Biochemist: Which surface of the target, a carrier domain-containing protein, does this 68-residue minibinder cover?

The target sequence is: MERQAAPSSAPVSLGQEIAELWGEFLHCRIGPDDDFFTLGGNSLTGIKIIDRVAQDYGVQLSVRDFYLAQTPARVAELIEQGRAGA

The starting binder is: SLSPEERLRAALRRLKALIEYNLPELIEWKKELEAGAEDPENAYLAEKVKEMIKKLEKVVKEIEEALA

Computed backbone of the complex, before any changes:
């Protein structure tokens, strides 16, 4: 799987990038394996993150897929799958 | 060049549209989970999805009131 137009030269995984994005919405530090709902996330915050992912990565996730993924690492896998299918 | 109020209203409309785009899938998912509710995991998840739908519908109503 080839990542097009990566914005950073640092060795940061997509899972770490998504975790940082989640931290912006949840106002706390989040690791790639932290569970969204355990950290106080809710359906509204999830929908806002999904919209931001569509803007930043060009992949439209469903709320069902987001909820079932539960962690930034799993969401990153969904994003990579969506980019490959595009 | 939108004013701060116009930017807020546009953001609210976009959020409402995003919620309304996702609600039908959530409603169908809830129905699937309820159909398989003999599995306790499906029953638990059905309740969680029901709560998600309820909260999102409340947010839509609040947005509509704010934009009225």
């Amino acid at each position: 799987m080839e990542r097009q137009a990566a914005p950073s030269s640092a060795p940061v995984s997509l899972g770490q990038e998504i975790a940082e994005l989640w931290g912006e919405f949840l106002h706390c530090r989040i690791g790639p394996d932290d569970d969204f709902f355990t950290l106080g996330g809710n359906s509204l915050t999830g929908i806002k993150i999904i919209d931001r992912v569509a803007q930043d990565y060009g992949v439209q996730l469903s709320v069902r897929d987001f909820y079932l993924a539960q962690t930034p690492a799993r969401v990153a896998e969904l994003i990579e799958q969506g980019r490959a299918g595009a | 060049s939108l004013s701060p109020e116009e930017r807020l209203r546009a953001a609210l409309r976009r959020l409402k549209a995003l919620i309304e785009y996702n609600l039908p899938e959530l409603i169908e998912w809830k129905k699937e989970l309820e159909a398989g509710a003999e599995d306790p995991e499906n029953a638990y998840l059905a309740e969680k999805v029901k709560e998600m739908i309820k909260k999102l519908e409340k947010v839509v109503k609040e947005i509509e009131e704010a934009l009225a």

Structural biologist: A mostly helical patch, where the target's hydrophobic L44, I47, V63, Y67 and L68 lie alongside charged K48, D51 and R64. The binder lays two helices across it. All structures and effects on binding here are computed rather than measured.

Biochemist: Let's compare each trial with the best design so far, the baseline. What does A to Y at binder position 11 do?

Structural biologist: It is predicted to boost binding greatly, and becomes the baseline. This helix 1 alanine has no stable contact, and tyrosine only grazes the target's K48 and D51. However, binder R14 and L15 now meet target D51, and binder L18 reaches target I50, although binder E25 loses its hydrogen bond to target S62. The gain may come from how the whole helix settles.

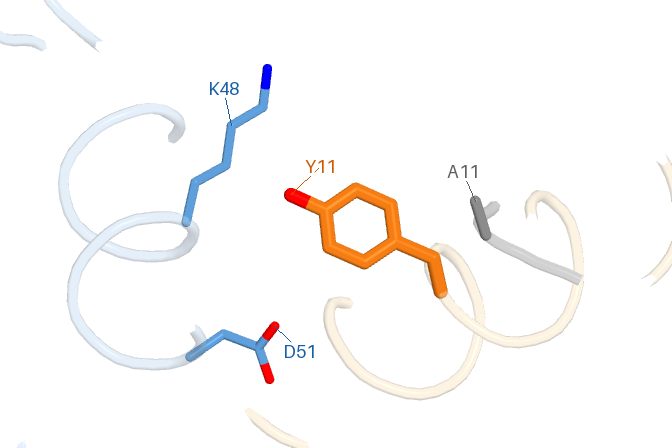
A to Y at position 11 near target K48 and D51, with the old side chain gray, the new one orange and target residues blue. The close-ups each come from a single predicted structure, whose polar contacts are dashed; a bond that most other predictions lack is treated as absent in the text.

Biochemist: What about L to R at position 18 with L to T at position 45?

Structural biologist: The modelled interaction gets weaker, so the baseline stays. On helix 1, L18 rests against target I47, I50 and D51; arginine forms a salt bridge with D51 but leaves both isoleucines. On helix 2, the smaller, polar threonine loses leucine's contact with target Y67. Either loss of hydrophobic packing could be responsible.

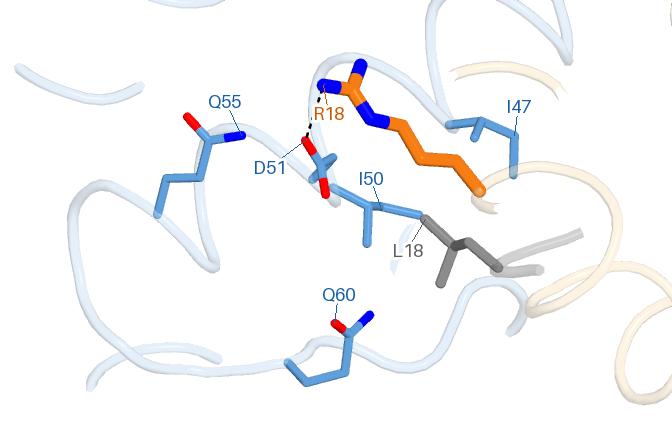
L to R at position 18, with target I47, I50 and D51.

Biochemist: And Y to F at position 11 with L to D at position 15?

Structural biologist: That pair is predicted to diminish binding sharply. Phenylalanine loses tyrosine's light contacts. Binder L15 lies against target K48 and D51, whereas aspartate makes only a salt bridge to K48, and binder R14 and L18 lose some packing too. A carboxylate near D51 may be unwelcome, but this trial cannot separate the swaps.

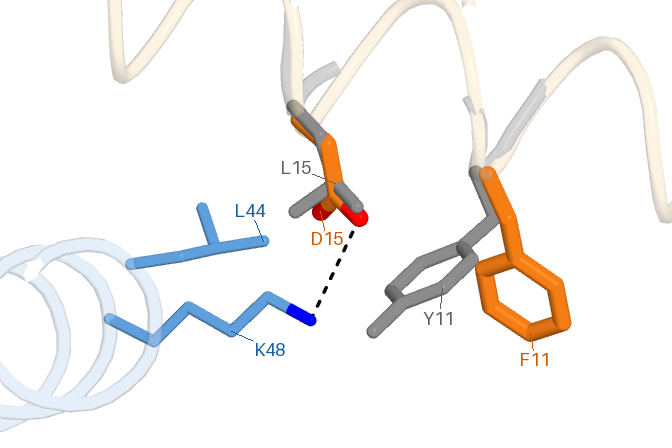
L to D at position 15 and Y to F at position 11 near target L44 and K48, with the old binder laid onto the new pose.

Biochemist: How does L to Y at position 15 fare?

Structural biologist: It is predicted to be very harmful. The variant cannot be placed reliably, so its contacts are unknown. Leucine fits against target K48 and D51, and I suspect that space poorly accommodates a large, rigid ring.

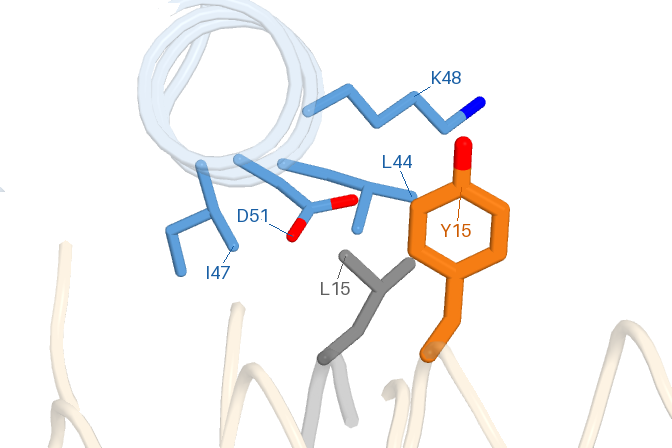
L to Y at position 15, with target L44, I47, K48 and D51.

Biochemist: And Y to F at position 11 alone?

Structural biologist: It is predicted to destabilize the complex severely, leaving no trustworthy pose. Only a hydroxyl is removed, which suggests that group matters on this ring, though tyrosine's faint contacts with target K48 and D51 don't explain why. Tyrosine stays.

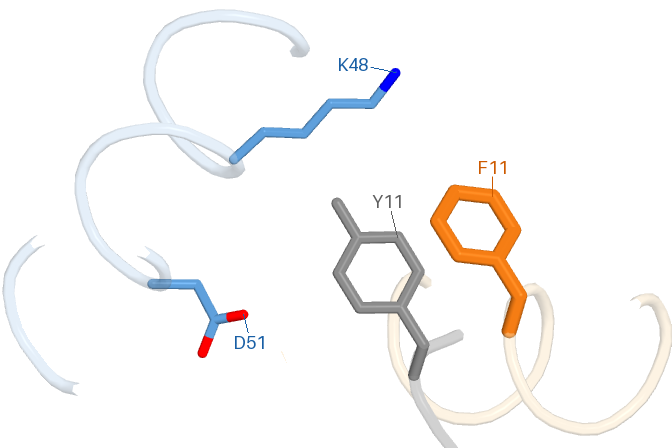
Y to F at position 11, beside target K48 and D51.

Biochemist: What happens with K to E at binder position 48 and E to K at position 65?

Structural biologist: Together they are predicted to be beneficial, and both enter the baseline. Both sit on helix 2. Position 48 just brushes target Y67 before and after, while position 65 has no lasting contact either way. Reversing the charges might improve the helix's own electrostatics, but the contacts offer no explanation.

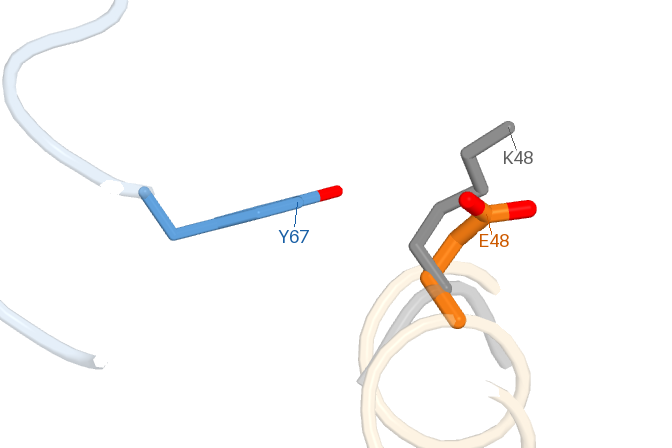
K to E at binder position 48, beside target Y67.

Biochemist: What about L to K at position 18 with L to I at position 56?

Structural biologist: The modelled interaction gets much weaker, with no dependable placement. In the baseline, L18 covers target I47, I50 and D51, and L56 on helix 2 meets target S43 and I47. Both swaps could therefore disturb the packing around I47, one by adding charge and the other by moving a branch closer to the backbone.

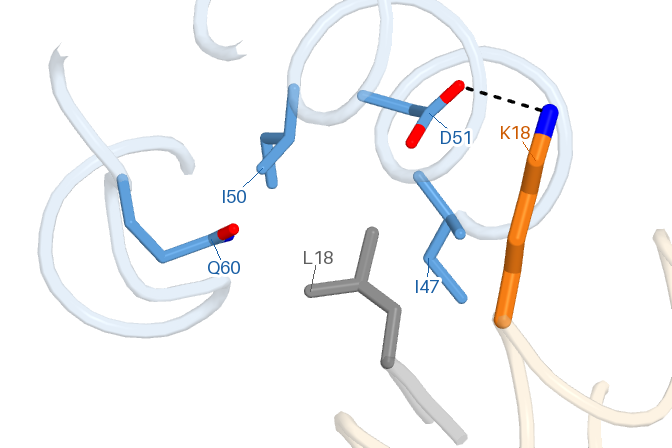
L to K at position 18, with target I47, I50 and D51.

Biochemist: And L to Y at position 18 with L to T at position 45?

Structural biologist: This trial is predicted to be deleterious. Tyrosine lies against target D51 and Q60, leaving the two isoleucines, and threonine again loses target Y67. Binder Y44 picks up packing and a hydrogen bond to the backbone of Y67, and binder L15 reaches target I47, but apparently these don't compensate.

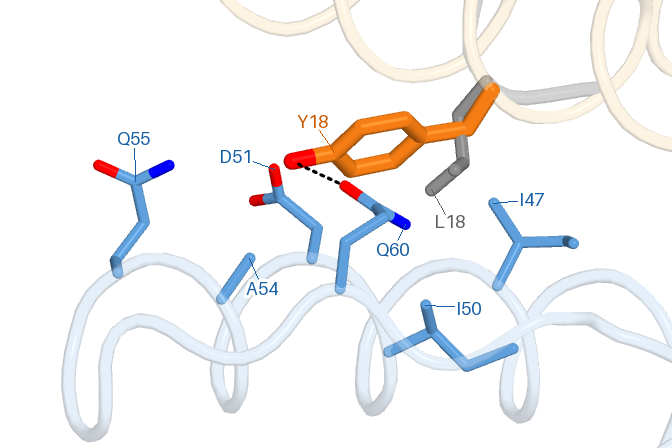
L to Y at position 18, with target I47, I50, D51 and Q60.

Biochemist: What do L to I at position 45 and V to A at position 59 do?

Structural biologist: They are predicted to stabilize the complex, and both are carried forward. These helix 2 positions keep their target partners, Y67 and L44 respectively. Between them, binder E48 now packs against Y67, and binder M52 gains packing and a backbone hydrogen bond with target S43. The reshaped side chains may let the helix sit more snugly, though neither swap can take the credit alone.

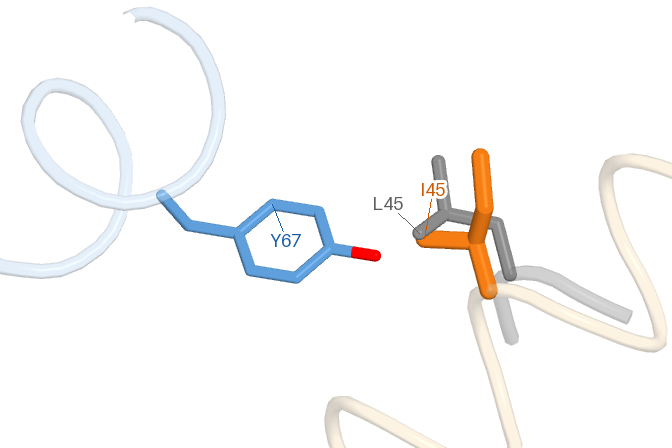
L to I at position 45, beside target Y67.

Biochemist: How about L to K at position 18 with M to H at position 52?

Structural biologist: That is predicted to diminish binding greatly. Lysine, like arginine, forms a salt bridge with target D51 but gives up I47 and I50. Histidine keeps methionine's target partners F37, S43 and Y67, and still hydrogen bonds to S43. The lost contacts point toward position 18, although a more polar, less flexible residue at 52 could also contribute.

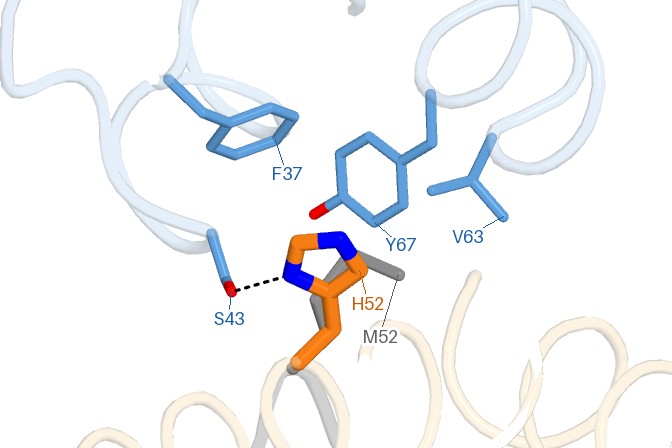
M to H at position 52, with target F37, S43 and Y67.

Biochemist: And R to M at position 14 with I to A at position 19?

Structural biologist: The pair is predicted to be strongly deleterious, and no reliable pose emerges. On the baseline's helix 1, R14 forms a salt bridge with target D51, and I19 rests on target I47. Methionine has no charge to offer and alanine has little reach, so both interactions are plausibly lost.

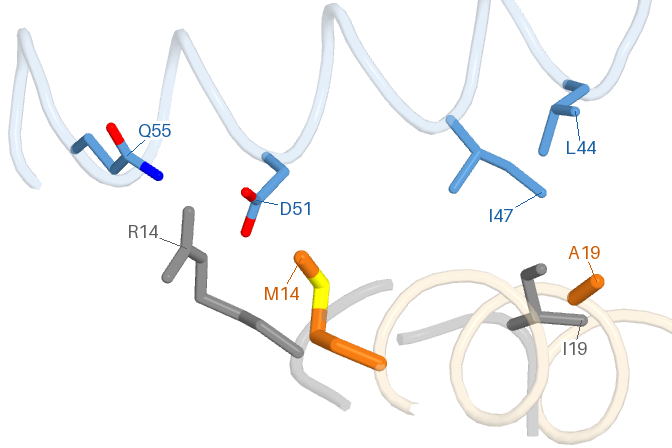
R to M at position 14 and I to A at position 19, with target L44, I47, D51 and Q55.

Biochemist: What does Y to L at position 11 do?

Structural biologist: It is predicted to be harmful, so tyrosine remains. Leucine still skims target D51 but no longer K48. Tyrosine's polar tip may suit this charged edge better. Yet leucine costs less than phenylalanine does on the earlier baseline, and such light contacts don't account for that order.

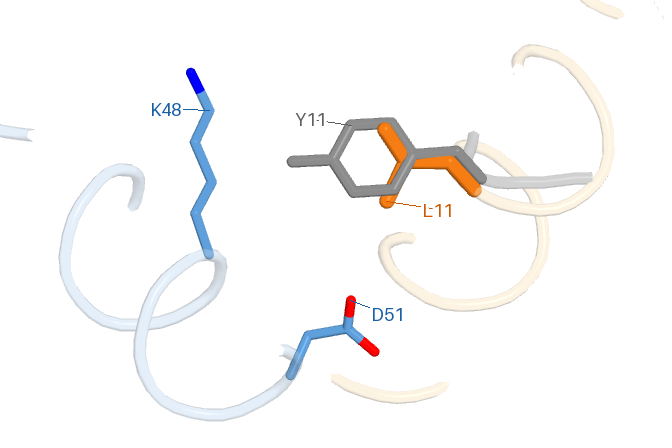
Y to L at position 11, beside target K48 and D51.

Biochemist: What about L to E at position 26 with E to D at position 32?

Structural biologist: The modelled interaction gets far weaker, and the binder's placement becomes uncertain. On helix 1, L26 packs against target V63 and R64, while E32 only grazes R64. Glutamate might seem a good partner for that arginine, but at position 26 it would probably press a charge against the valine. The shorter acid at 32 may add to the cost.

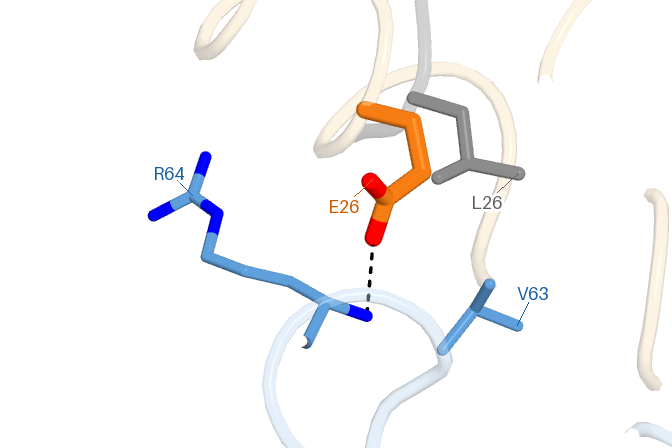
L to E at position 26, with target V63 and R64.

Biochemist: And L to F at position 18 with I to L at position 45?

Structural biologist: They are predicted to destabilize the complex greatly. Phenylalanine retains target I47, I50 and D51, but binder R14 and L15 lose their packing against D51, and binder I19 leaves I47. The ring may be wedging its neighbours away. Meanwhile, leucine at 45 makes only glancing contact with target Y67, where isoleucine packs, so either swap may matter.

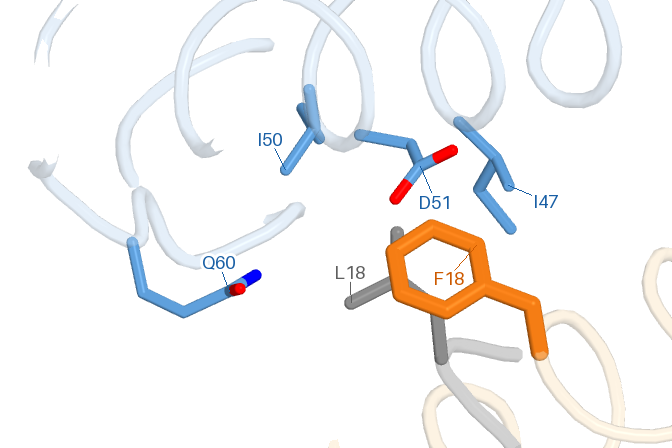
L to F at position 18, with target I47, I50 and D51.

Biochemist: How does L to R at both positions 15 and 18 fare?

Structural biologist: It is predicted to be very harmful, with no credible pose to inspect. The two leucines together cover target I47, K48, I50 and D51. Arginines could in principle pair with D51, but they would likely crowd positive charge near target K48 and binder R14 while sacrificing compact hydrophobic packing.

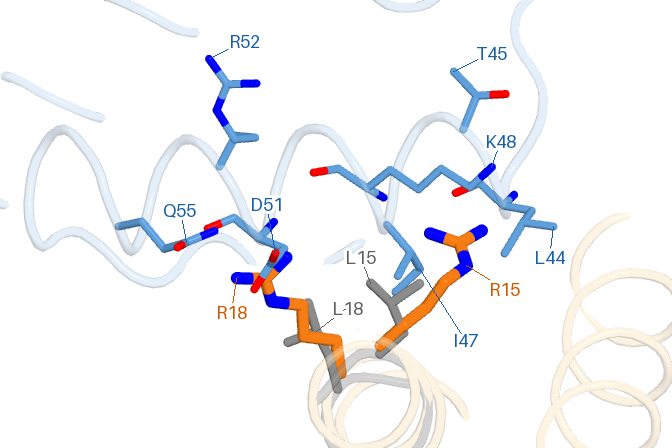
L to R at positions 15 and 18 near target I47, K48 and D51, with the variant laid onto the earlier design's pose.

Biochemist: And L to V at position 18 with W to R at position 29?

Structural biologist: This trial is predicted to diminish binding steeply, and the arrangement is again unresolved. Valine may be too short to reach leucine's partners. Binder W29, on helix 1, spreads its ring across target R64, Y67 and L68; arginine would remove that broad surface and could repel R64. Neither swap is kept.

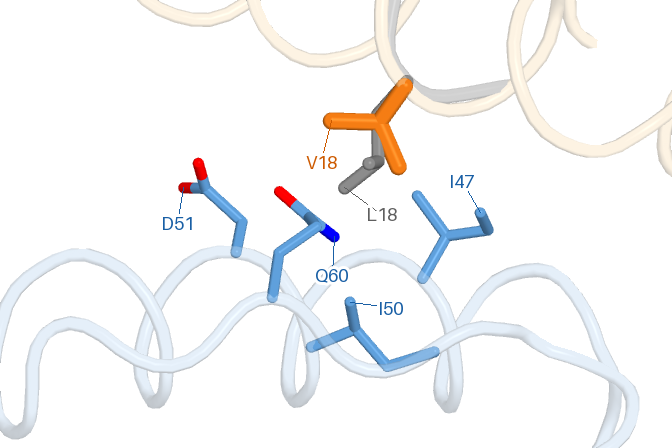
L to V at position 18 near target I47, I50 and D51, with the variant laid onto the earlier design's pose.

Biochemist: Which design ranks best overall?

Structural biologist: The one combining A to Y at position 11, L to I at position 45, K to E at position 48, V to A at position 59 and E to K at position 65. Its predicted binding is far stronger than the start's, and its interface is modelled with confidence.

Its sequence is: SLSPEERLRAYLRRLKALIEYNLPELIEWKKELEAGAEDPENAYIAEEVKEMIKKLEKAVKEIEKALA

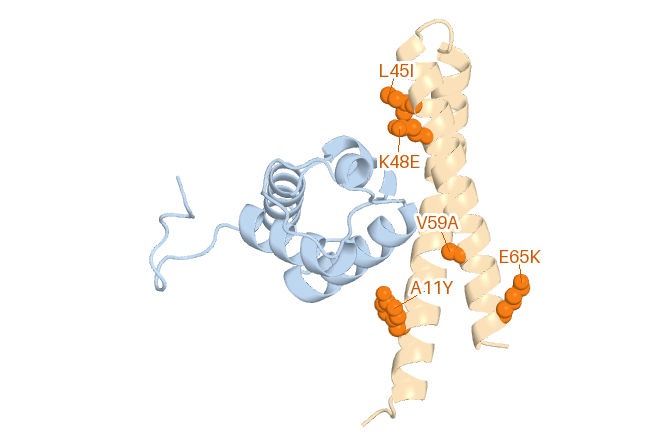
The whole final complex, with the target pale blue, the binder pale orange and side chains that differ from the start as orange spheres.

Biochemist: So what does this target want from a binder?

Structural biologist: The predictions favor aliphatic side chains around target I47 and I50, supplied by binder L18, I19 and L56. Beside them, binder L15 lies against target K48 and D51, binder R14 provides the salt bridge to D51, and tyrosine is preferred at position 11 despite its light contact. Further along helix 1, N22 hydrogen bonds to the backbone of target V63, while hydrophobic L26 and W29 cover target V63, R64, Y67 and L68. On helix 2, they favor I45, E48 and M52 gathered around target Y67, with a small A59 against target L44.

They disfavor trading hydrophobic packing for a salt bridge. Variants with charge at binder positions 15, 18, 26 or 29, rings at 15 or 18, or threonine at 45 all rank lower, as does the one lacking both R14 and I19. Most of those swaps come in pairs, so the clearest single-position preferences in the predictions are tyrosine at 11 and leucine over tyrosine at 15.